Engineer: The target is a pentapeptide repeat-containing protein from Cyanophyceae, possibly a single domain of it, and the design is a 63-residue minibinder.

Target: MNAEELYRHYATGERNFSGIDLSNVNLNIAGINQYDPTKNNLSGINLSGANLTRTKMICVNLSGANLRDAYLGRATLTGANLTNADLRNADFDCTDLEGVKLINANLRNAHLGAVILYGADLTNADLFGASLTTADARYLTLCNTIMPDGTVRTEFIDTE

Starting binder: MKRMAIFYQLPDGRTVIAVVTLTSDDRVTVTYDDGGEERTLDMAVDANPQVEAAVRRMRRLAA

A model of the two together, with the target as the first chain:
Amino acid sequence: MNAEELYRHYATGERNFSGIDLSNVNLNIAGINQYDPTKNNLSGINLSGANLTRTKMICVNLSGANLRDAYLGRATLTGANLTNADLRNADFDCTDLEGVKLINANLRNAHLGAVILYGADLTNADLFGASLTTADARYLTLCNTIMPDGTVRTEFIDTE
Amino acid sequence: MKRMAIFYQLPDGRTVIAVVTLTSDDRVTVTYDDGGEERTLDMAVDANPQVEAAVRRMRRLAA
Repeated sequence: MNAEELYRHYATGERNFSGIDLSNVNLNIAGINQYDPTKNNLSGINLSGANLTRTKMICVNLSGANLRDAYLGRATLTGANLTNADLRNADFDCTDLEGVKLINANLRNAHLGAVILYGADLTNADLFGASLTTADARYLTLCNTIMPDGTVRTEFIDTE
Repeated sequence: MKRMAIFYQLPDGRTVIAVVTLTSDDRVTVTYDDGGEERTLDMAVDANPQVEAAVRRMRRLAA
């Protein structure tokens, strides 16, 4: 499925795209405006188990999306909105999450090794059981964030 | 780039936010808050895979 097809089906009210292959697809094609949430809007989409490897999703609205078990390796999610997203068991090998909103996101058991979280917002996010080793944490927002070991942290990481 | 904040897994399984600082071509310090007390570890870059990966990224960003 290509980006135009996805957005067309989404516009008709279709939300179930579980297991589809969107690898190497650029989802930024619908006249991208990073400050207009009505453009590139995929809020509430079901992409559980989807192949999103090397997919470009810069500033895409994925709020409330179901991304359980999704494959997001080497994807670009810079500035994307993942507020309230379900990301349990998602695989983010080497993914760019710079400036991403992960507010209230469920990241239990996600694989976040070597991700870029520079400037990301993890307010109320749940990272219990997640693997985060070597993830870039510069300018990261933590507020009531459940850490991989279950401890709760509130802290802004103001360091380079 | 001489330092970077990363998620760092302690030997006891806890995950902390640590600042990795490159102090020479092959040595770093790893600094983190442990229950309100700052801890600093001094080690070779190749002594810990997490440190090695962080230093590789720091060098790439400095290029």

How does the binder sit?

Analyst: All structures and outcomes here are computed, and none is confirmed by experiment. The binder's first strand runs along the target, with A5 pairing backbone to backbone with target A137, and F7 with target T134 and A135. The F7 side chain lies among target L132, L140 and M147, while binder M4 rests against target R138. On the second strand, R14, T15 and I17 reach target D149, P148 and I157. From the helix, Q50 and R57 meet the target around T133 and T134. This design is our first reference, the best so far against which a trial is judged.

Engineer: Which way does M4->L shift affinity?

Analyst: Neither way; predicted affinity is about unchanged. Methionine on the first strand lies against target R138. Leucine is similarly hydrophobic, but the variant's placement is too uncertain to say whether it does the same job. The reference stays.

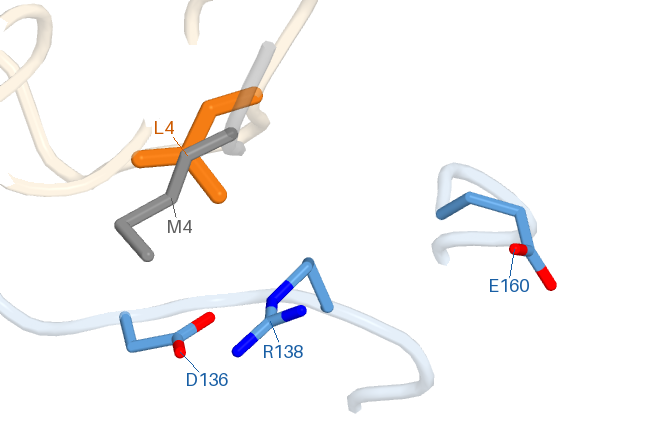
M4->L near target D136, R138 and E160, with the old side chain gray, the new one orange and target residues blue. Here and below, any dashes link polar atoms that lie close in one sampled model; a bond that most other predictions lack is treated as absent in the text.

Engineer: Can R3->K/R57->H be regarded as beneficial?

Analyst: Yes, the pair is predicted to help, and it becomes the reference. Binder R3 only grazes target T159 and E160, and lysine finds no lasting partner. On the helix, R57 hydrogen-bonds to the target's T134 backbone, whereas histidine nestles against target I116, A135 and D136 and hydrogen-bonds to D136. Binder F7 also shifts from target A135 toward T134. A compact polar ring plausibly suits this spot, though the trial cannot divide the credit between the changes.

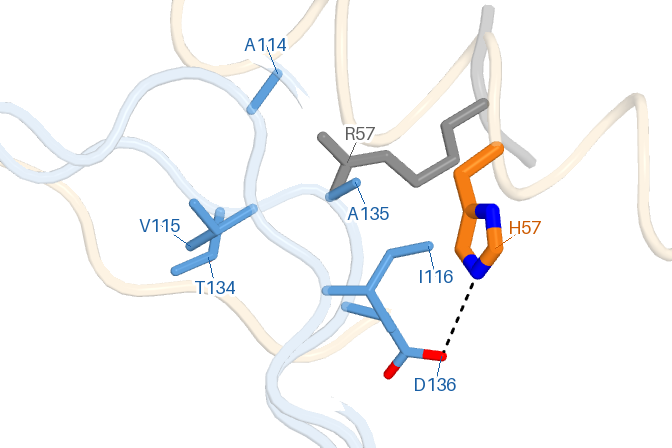
R57->H with target I116, T134, A135 and D136.

Engineer: Does M4->H/I6->L bind more tightly than the reference?

Analyst: No, predicted binding is weaker. In the reference, M4 lies across target D136 and R138, and I6 meets target T134. Histidine is more polar and rigid than methionine, and leucine favors strands less than isoleucine does. Either could matter, but the variant has no reliable placement to check.

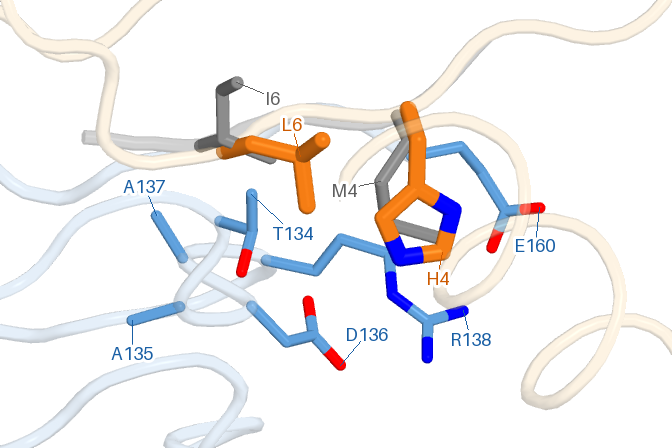
M4->H/I6->L with target T134, A135, D136 and R138.

Engineer: How does I17->V fare?

Analyst: It fares worse in the prediction. On the second strand, I17 touches target I157. Valine is a carbon shorter and may fall short of that hydrophobic partner, although its position is unresolved.

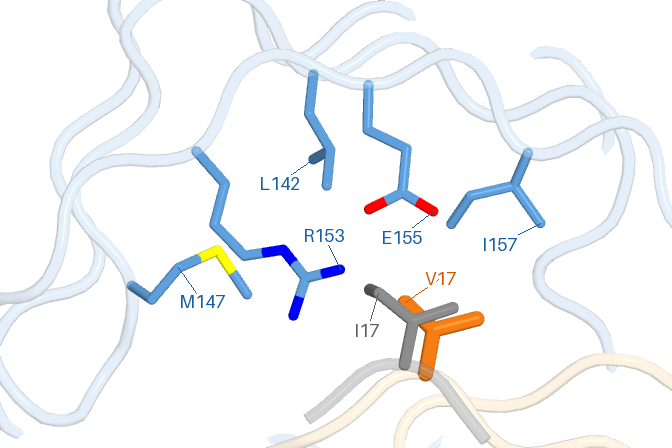
I17->V with target R153, E155 and I157.

Engineer: Is T15->N/H57->L an upgrade?

Analyst: No, it is predicted to be a large downgrade. Binder T15 only brushes target P148, while H57 fits against target I116 and A135 and hydrogen-bonds to D136. Leucine's side chain cannot make that bond, and asparagine is a poorer strand former than threonine. With paired changes and no dependable model of the complex, the blame stays unassigned.

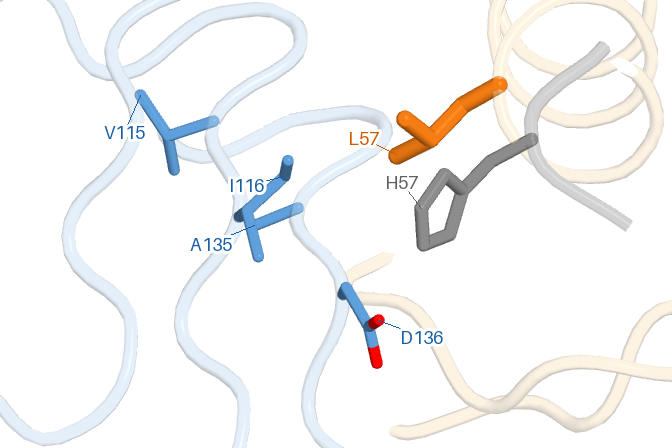
H57->L with target I116, A135 and D136.

Engineer: Does F7->L weaken or strengthen the grip?

Analyst: It strengthens the predicted grip greatly and becomes the reference. Phenylalanine contacts target L132, T134, L140, L142 and M147. Leucine keeps L132, T134 and L140, along with the backbone hydrogen bond to T134, and gives up the rest. Meanwhile binder T15 reaches target M147, and binder I17 reaches target E155. My inference is that the smaller side chain lets the second strand settle closer.

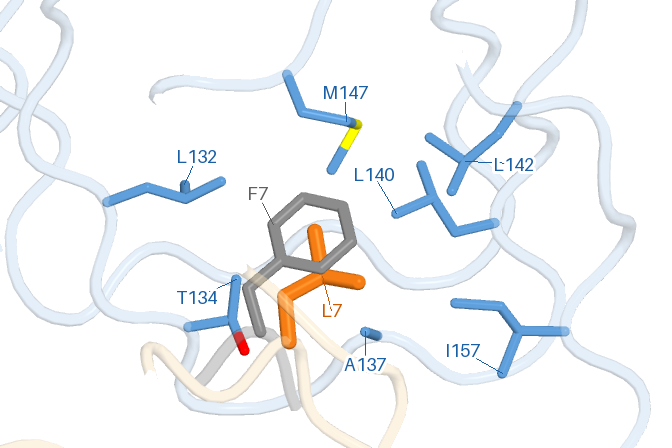
F7->L with target L132, T134, L140, L142 and M147.

Engineer: On this reference, which way does M4->L move affinity?

Analyst: Downward; affinity likely drops. Leucine touches target D136 and R138 just as methionine does, and binder M1 now meets R138 too, so the contacts do not explain the loss. A change that looks neutral in one design can be costly in another.

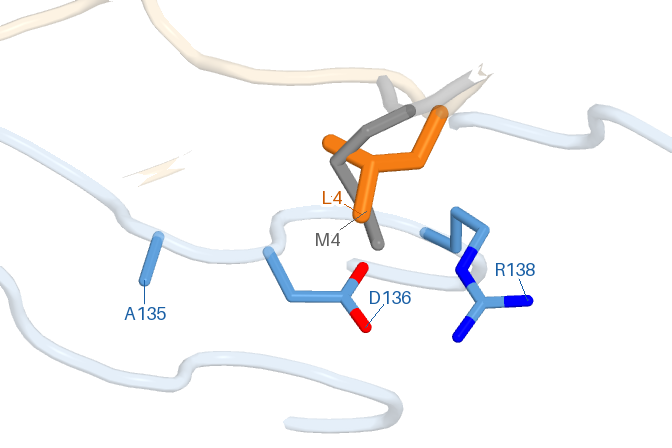
M4->L with target A135, D136 and R138.

Engineer: Is M4->F/I6->L beneficial?

Analyst: No, it is predicted to be very detrimental. Phenylalanine keeps methionine's partners, target D136 and R138. Binder I6 only skims target T134, A135 and A137, whereas leucine presses against A135, and binder I17 picks up target R153. Those contacts give no clear cause. The stiff ring may fit poorly, but I6->L appears in both unfavorable pairs involving M4 and could be responsible.

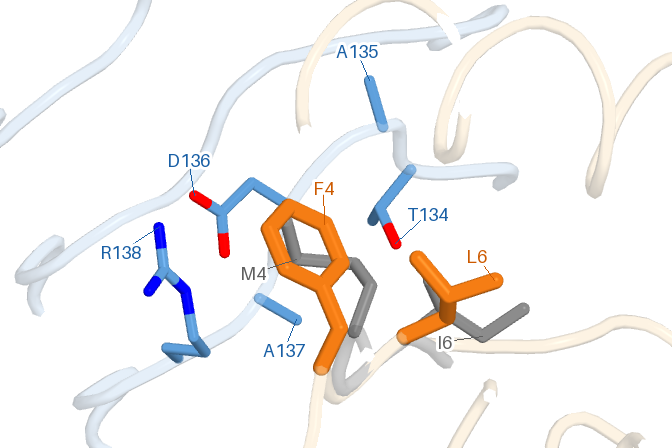
M4->F/I6->L with target T134, A135, D136 and R138.

Engineer: Does A54->F bind more tightly?

Analyst: No, its predicted binding is far weaker. This helix alanine lightly touches target T134 and A135, and phenylalanine, for all its bulk, merely grazes A135. Binder L7 gains backbone pairing with target T134, and binder T15 gains contact with target P148, yet neither compensates. There may be too little room for a ring here.

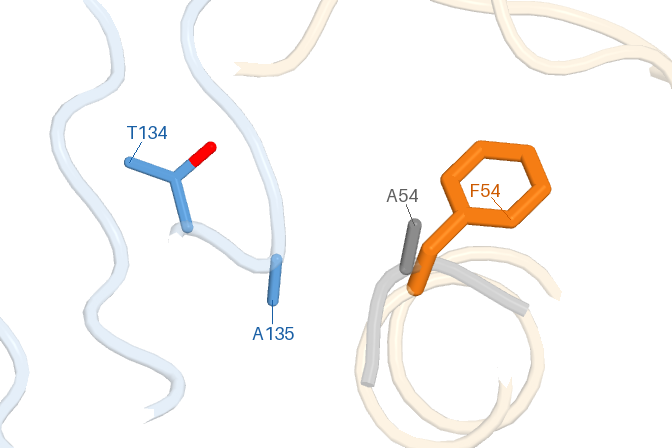
A54->F with target T134 and A135.

Engineer: How does M4->K compare with the reference?

Analyst: It fares far worse in the prediction. Lysine keeps methionine's contacts and adds a salt bridge to target D136, but puts its positive charge near target R138. Binder H57 also loses its hydrogen bond to D136. The new salt bridge seems to cost both repulsion and an existing bond.

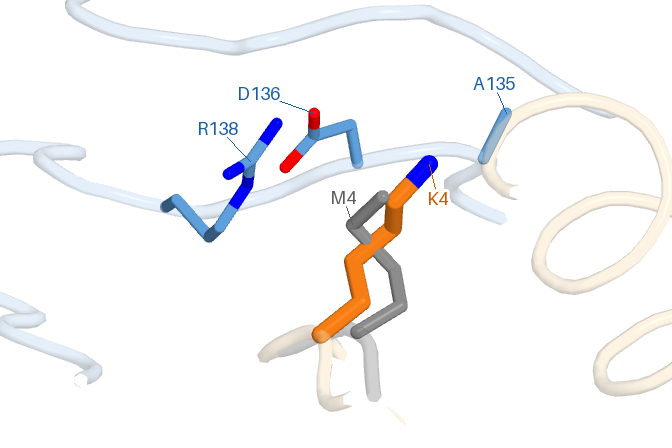
M4->K with target A135, D136 and R138.

Engineer: Is A53->E an upgrade?

Analyst: No, it is a predicted downgrade. Both alanine and glutamate reach from the helix to target A114. Glutamate gains no hydrogen bond or salt bridge, so it may pay for bringing a larger, charged group against a small nonpolar residue.

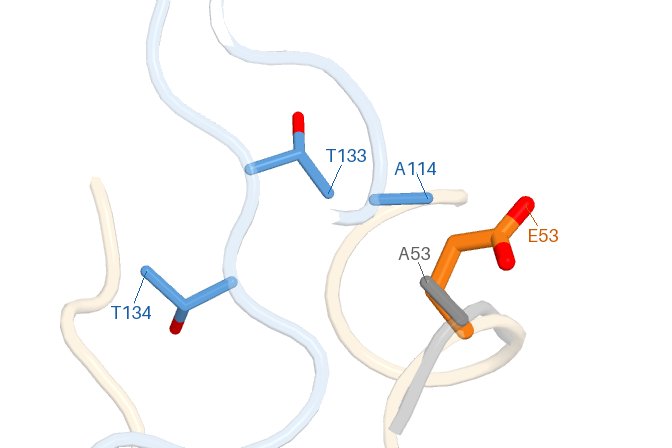
A53->E with target A114, T133 and T134.

Engineer: What does A54->Q do to the grip?

Analyst: It weakens the predicted grip sharply. Alanine sits just within reach of target T134 and A135, and the glutamine variant cannot be placed with confidence. Since an aromatic and a polar replacement both suffer, size is the likelier problem.

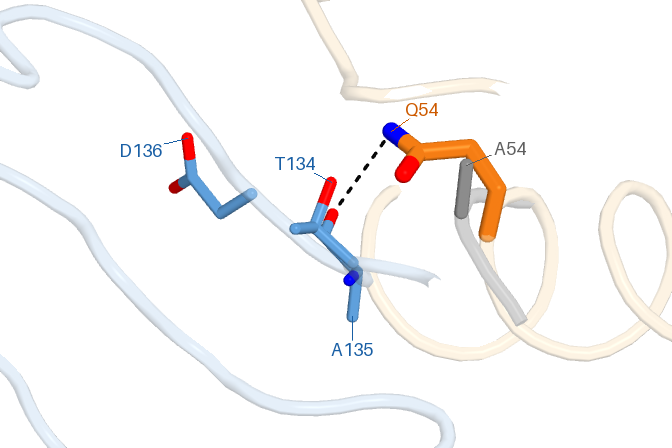
A54->Q with target T134, A135 and D136.

Engineer: In which direction does L7->M/H57->F take affinity?

Analyst: Downward; affinity likely drops a long way. Binder L7 fits among target L132, T134 and L140, and methionine is longer and more flexible. Phenylalanine keeps a ring at 57 but cannot reproduce histidine's hydrogen bond to target D136. The variant's placement is uncertain, and either change could be at fault.

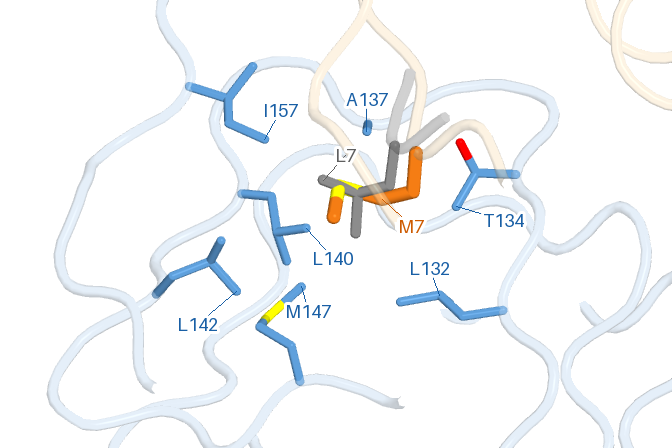
L7->M with target L132, T134, L140 and M147.

Engineer: Does R14->L benefit the interaction?

Analyst: No, it is predicted to be inconsequential, so it is not kept. Arginine on the second strand only brushes target D149. Leucine brushes D149 and T151, and binder T15 gains a backbone hydrogen bond to D149. The positive charge apparently contributes little, despite the nearby acid.

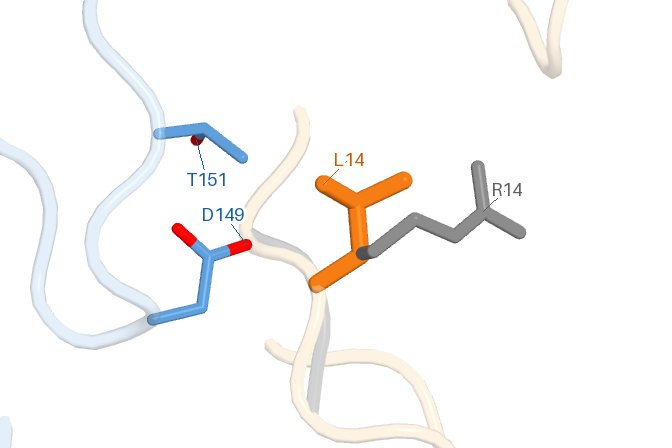
R14->L with target D149 and T151.

Engineer: Does L61->F give tighter binding?

Analyst: No, binding is expected to be weaker. Near the end of the helix, leucine grazes target D136 and R138. Phenylalanine grazes only R138, which binder M1 now also contacts. The ring adds bulk without a close partner, but such faint contacts hardly explain the drop.

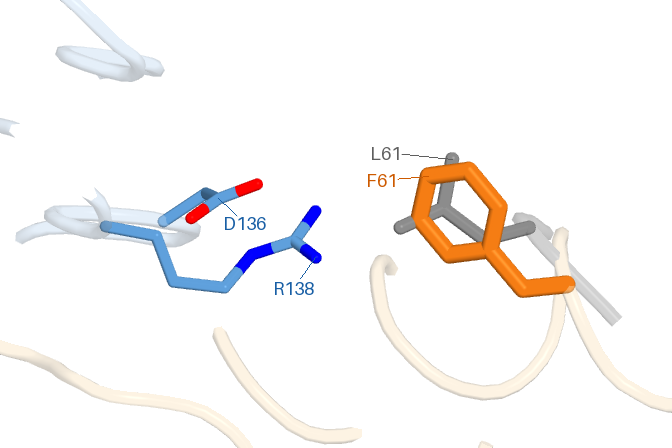
L61->F with target D136 and R138.

Engineer: How does M1->D/I17->R fare?

Analyst: Far worse, by prediction. Binder M1, in the opening loop, skims target R138, and I17 lies against target E155 and I157. Aspartate and arginine might seem to complement R138 and E155, but no trustworthy arrangement emerges. Losing the hydrophobic contact with I157 would fit the valine result, though M1->D may contribute.

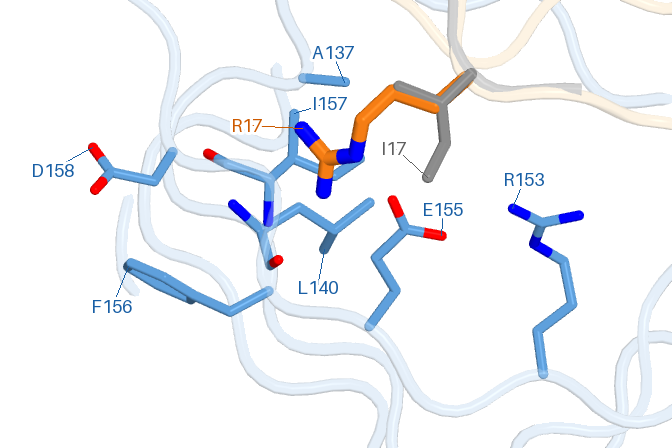
I17->R, with the variant laid onto the earlier design's pose, near target R153, E155 and I157.

Engineer: Is K3->R/A5->K an upgrade?

Analyst: No, it is predicted to be a sideways move, and the reference stays. Neither residue at binder position 3 holds a steady contact. At 5, lysine preserves the backbone pairing with target A137. It trades alanine's contacts with target R138 and T159 for I157 and D158, forming a salt bridge to D158 and a hydrogen bond to its backbone. The gains may simply offset the losses.

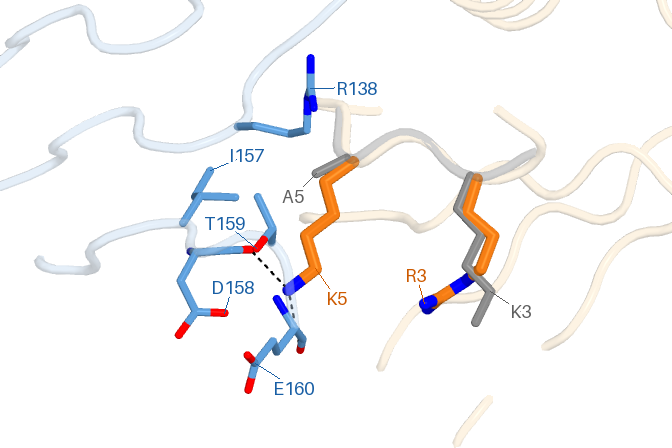
K3->R/A5->K with target R138, I157, D158 and T159.

Engineer: Does T15->Y loosen or tighten the grip?

Analyst: It tightens the predicted grip and becomes the reference. Threonine touches target M147. Tyrosine spans target L132, M147 and P148, hydrogen-bonds to the L132 backbone, and uses its own backbone to bond with target R153. Binder L7 exchanges target L132 for I157. The ring probably helps by covering a nonpolar patch while its hydroxyl finds a polar partner.

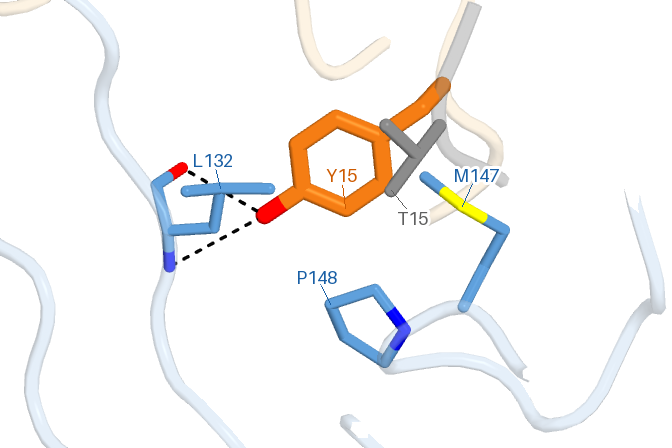
T15->Y with target L132, M147 and P148.

Engineer: Which way does Y15->H/A53->Y shift affinity?

Analyst: Downward; affinity likely drops steeply. Histidine is shorter and more polar than tyrosine, so it may miss the target's L132 backbone and cover M147 and P148 less well. Tyrosine at 53 could crowd target A114 and A135, which alanine already touches. The complex is too uncertain to tell these explanations apart.

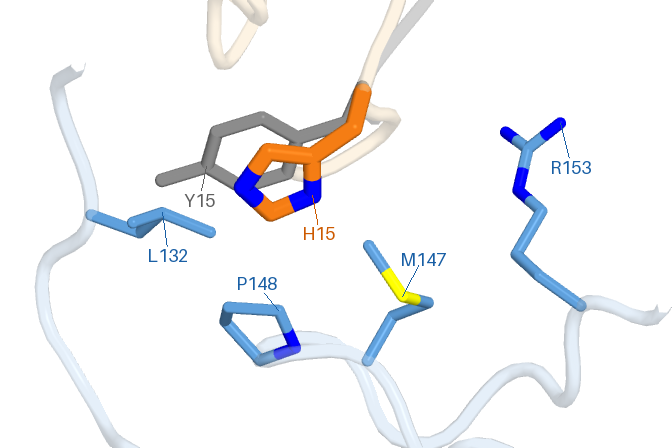
Y15->H with target L132, M147, P148 and R153.

Engineer: Which design comes out best overall?

Analyst: The one carrying R3->K/F7->L/T15->Y/R57->H. It is predicted to bind far better than the start, and its interface is modelled with confidence.

Final binder: MKKMAILYQLPDGRYVIAVVTLTSDDRVTVTYDDGGEERTLDMAVDANPQVEAAVRHMRRLAA

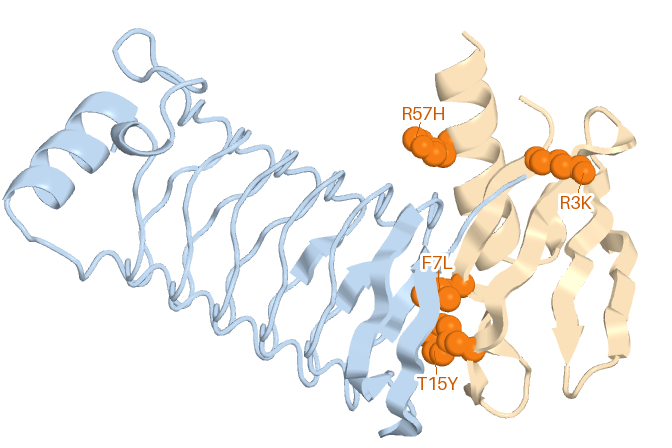
The whole final complex, with the target pale blue, the binder pale orange and the side chains that differ from the start as orange spheres.

Engineer: What does this target want from a binder?

Analyst: The predictions favor a first strand anchored by backbone hydrogen bonds, from binder position 5 to target A137 and from 7 to target T134. They prefer leucine over phenylalanine at 7, beside target L140; tyrosine at 15, across target L132, M147 and P148; and isoleucine at 17, against target I157. Methionine at 4 remains the best-supported choice beside target D136 and R138. On the helix, they favor alanine at 53 and 54, and histidine at 57 to hydrogen-bond with target D136, though 57 only ever changes alongside another position.

Binder positions 3 and 14 look tolerant, as does the side chain at 5. The predictions argue against bulk at 54 or 61, glutamate at 53, shortening 17, and a positive charge at 4 next to target R138. Neither modelled salt bridge comes with a net gain, so side chains that fit the available space look more promising than added charges.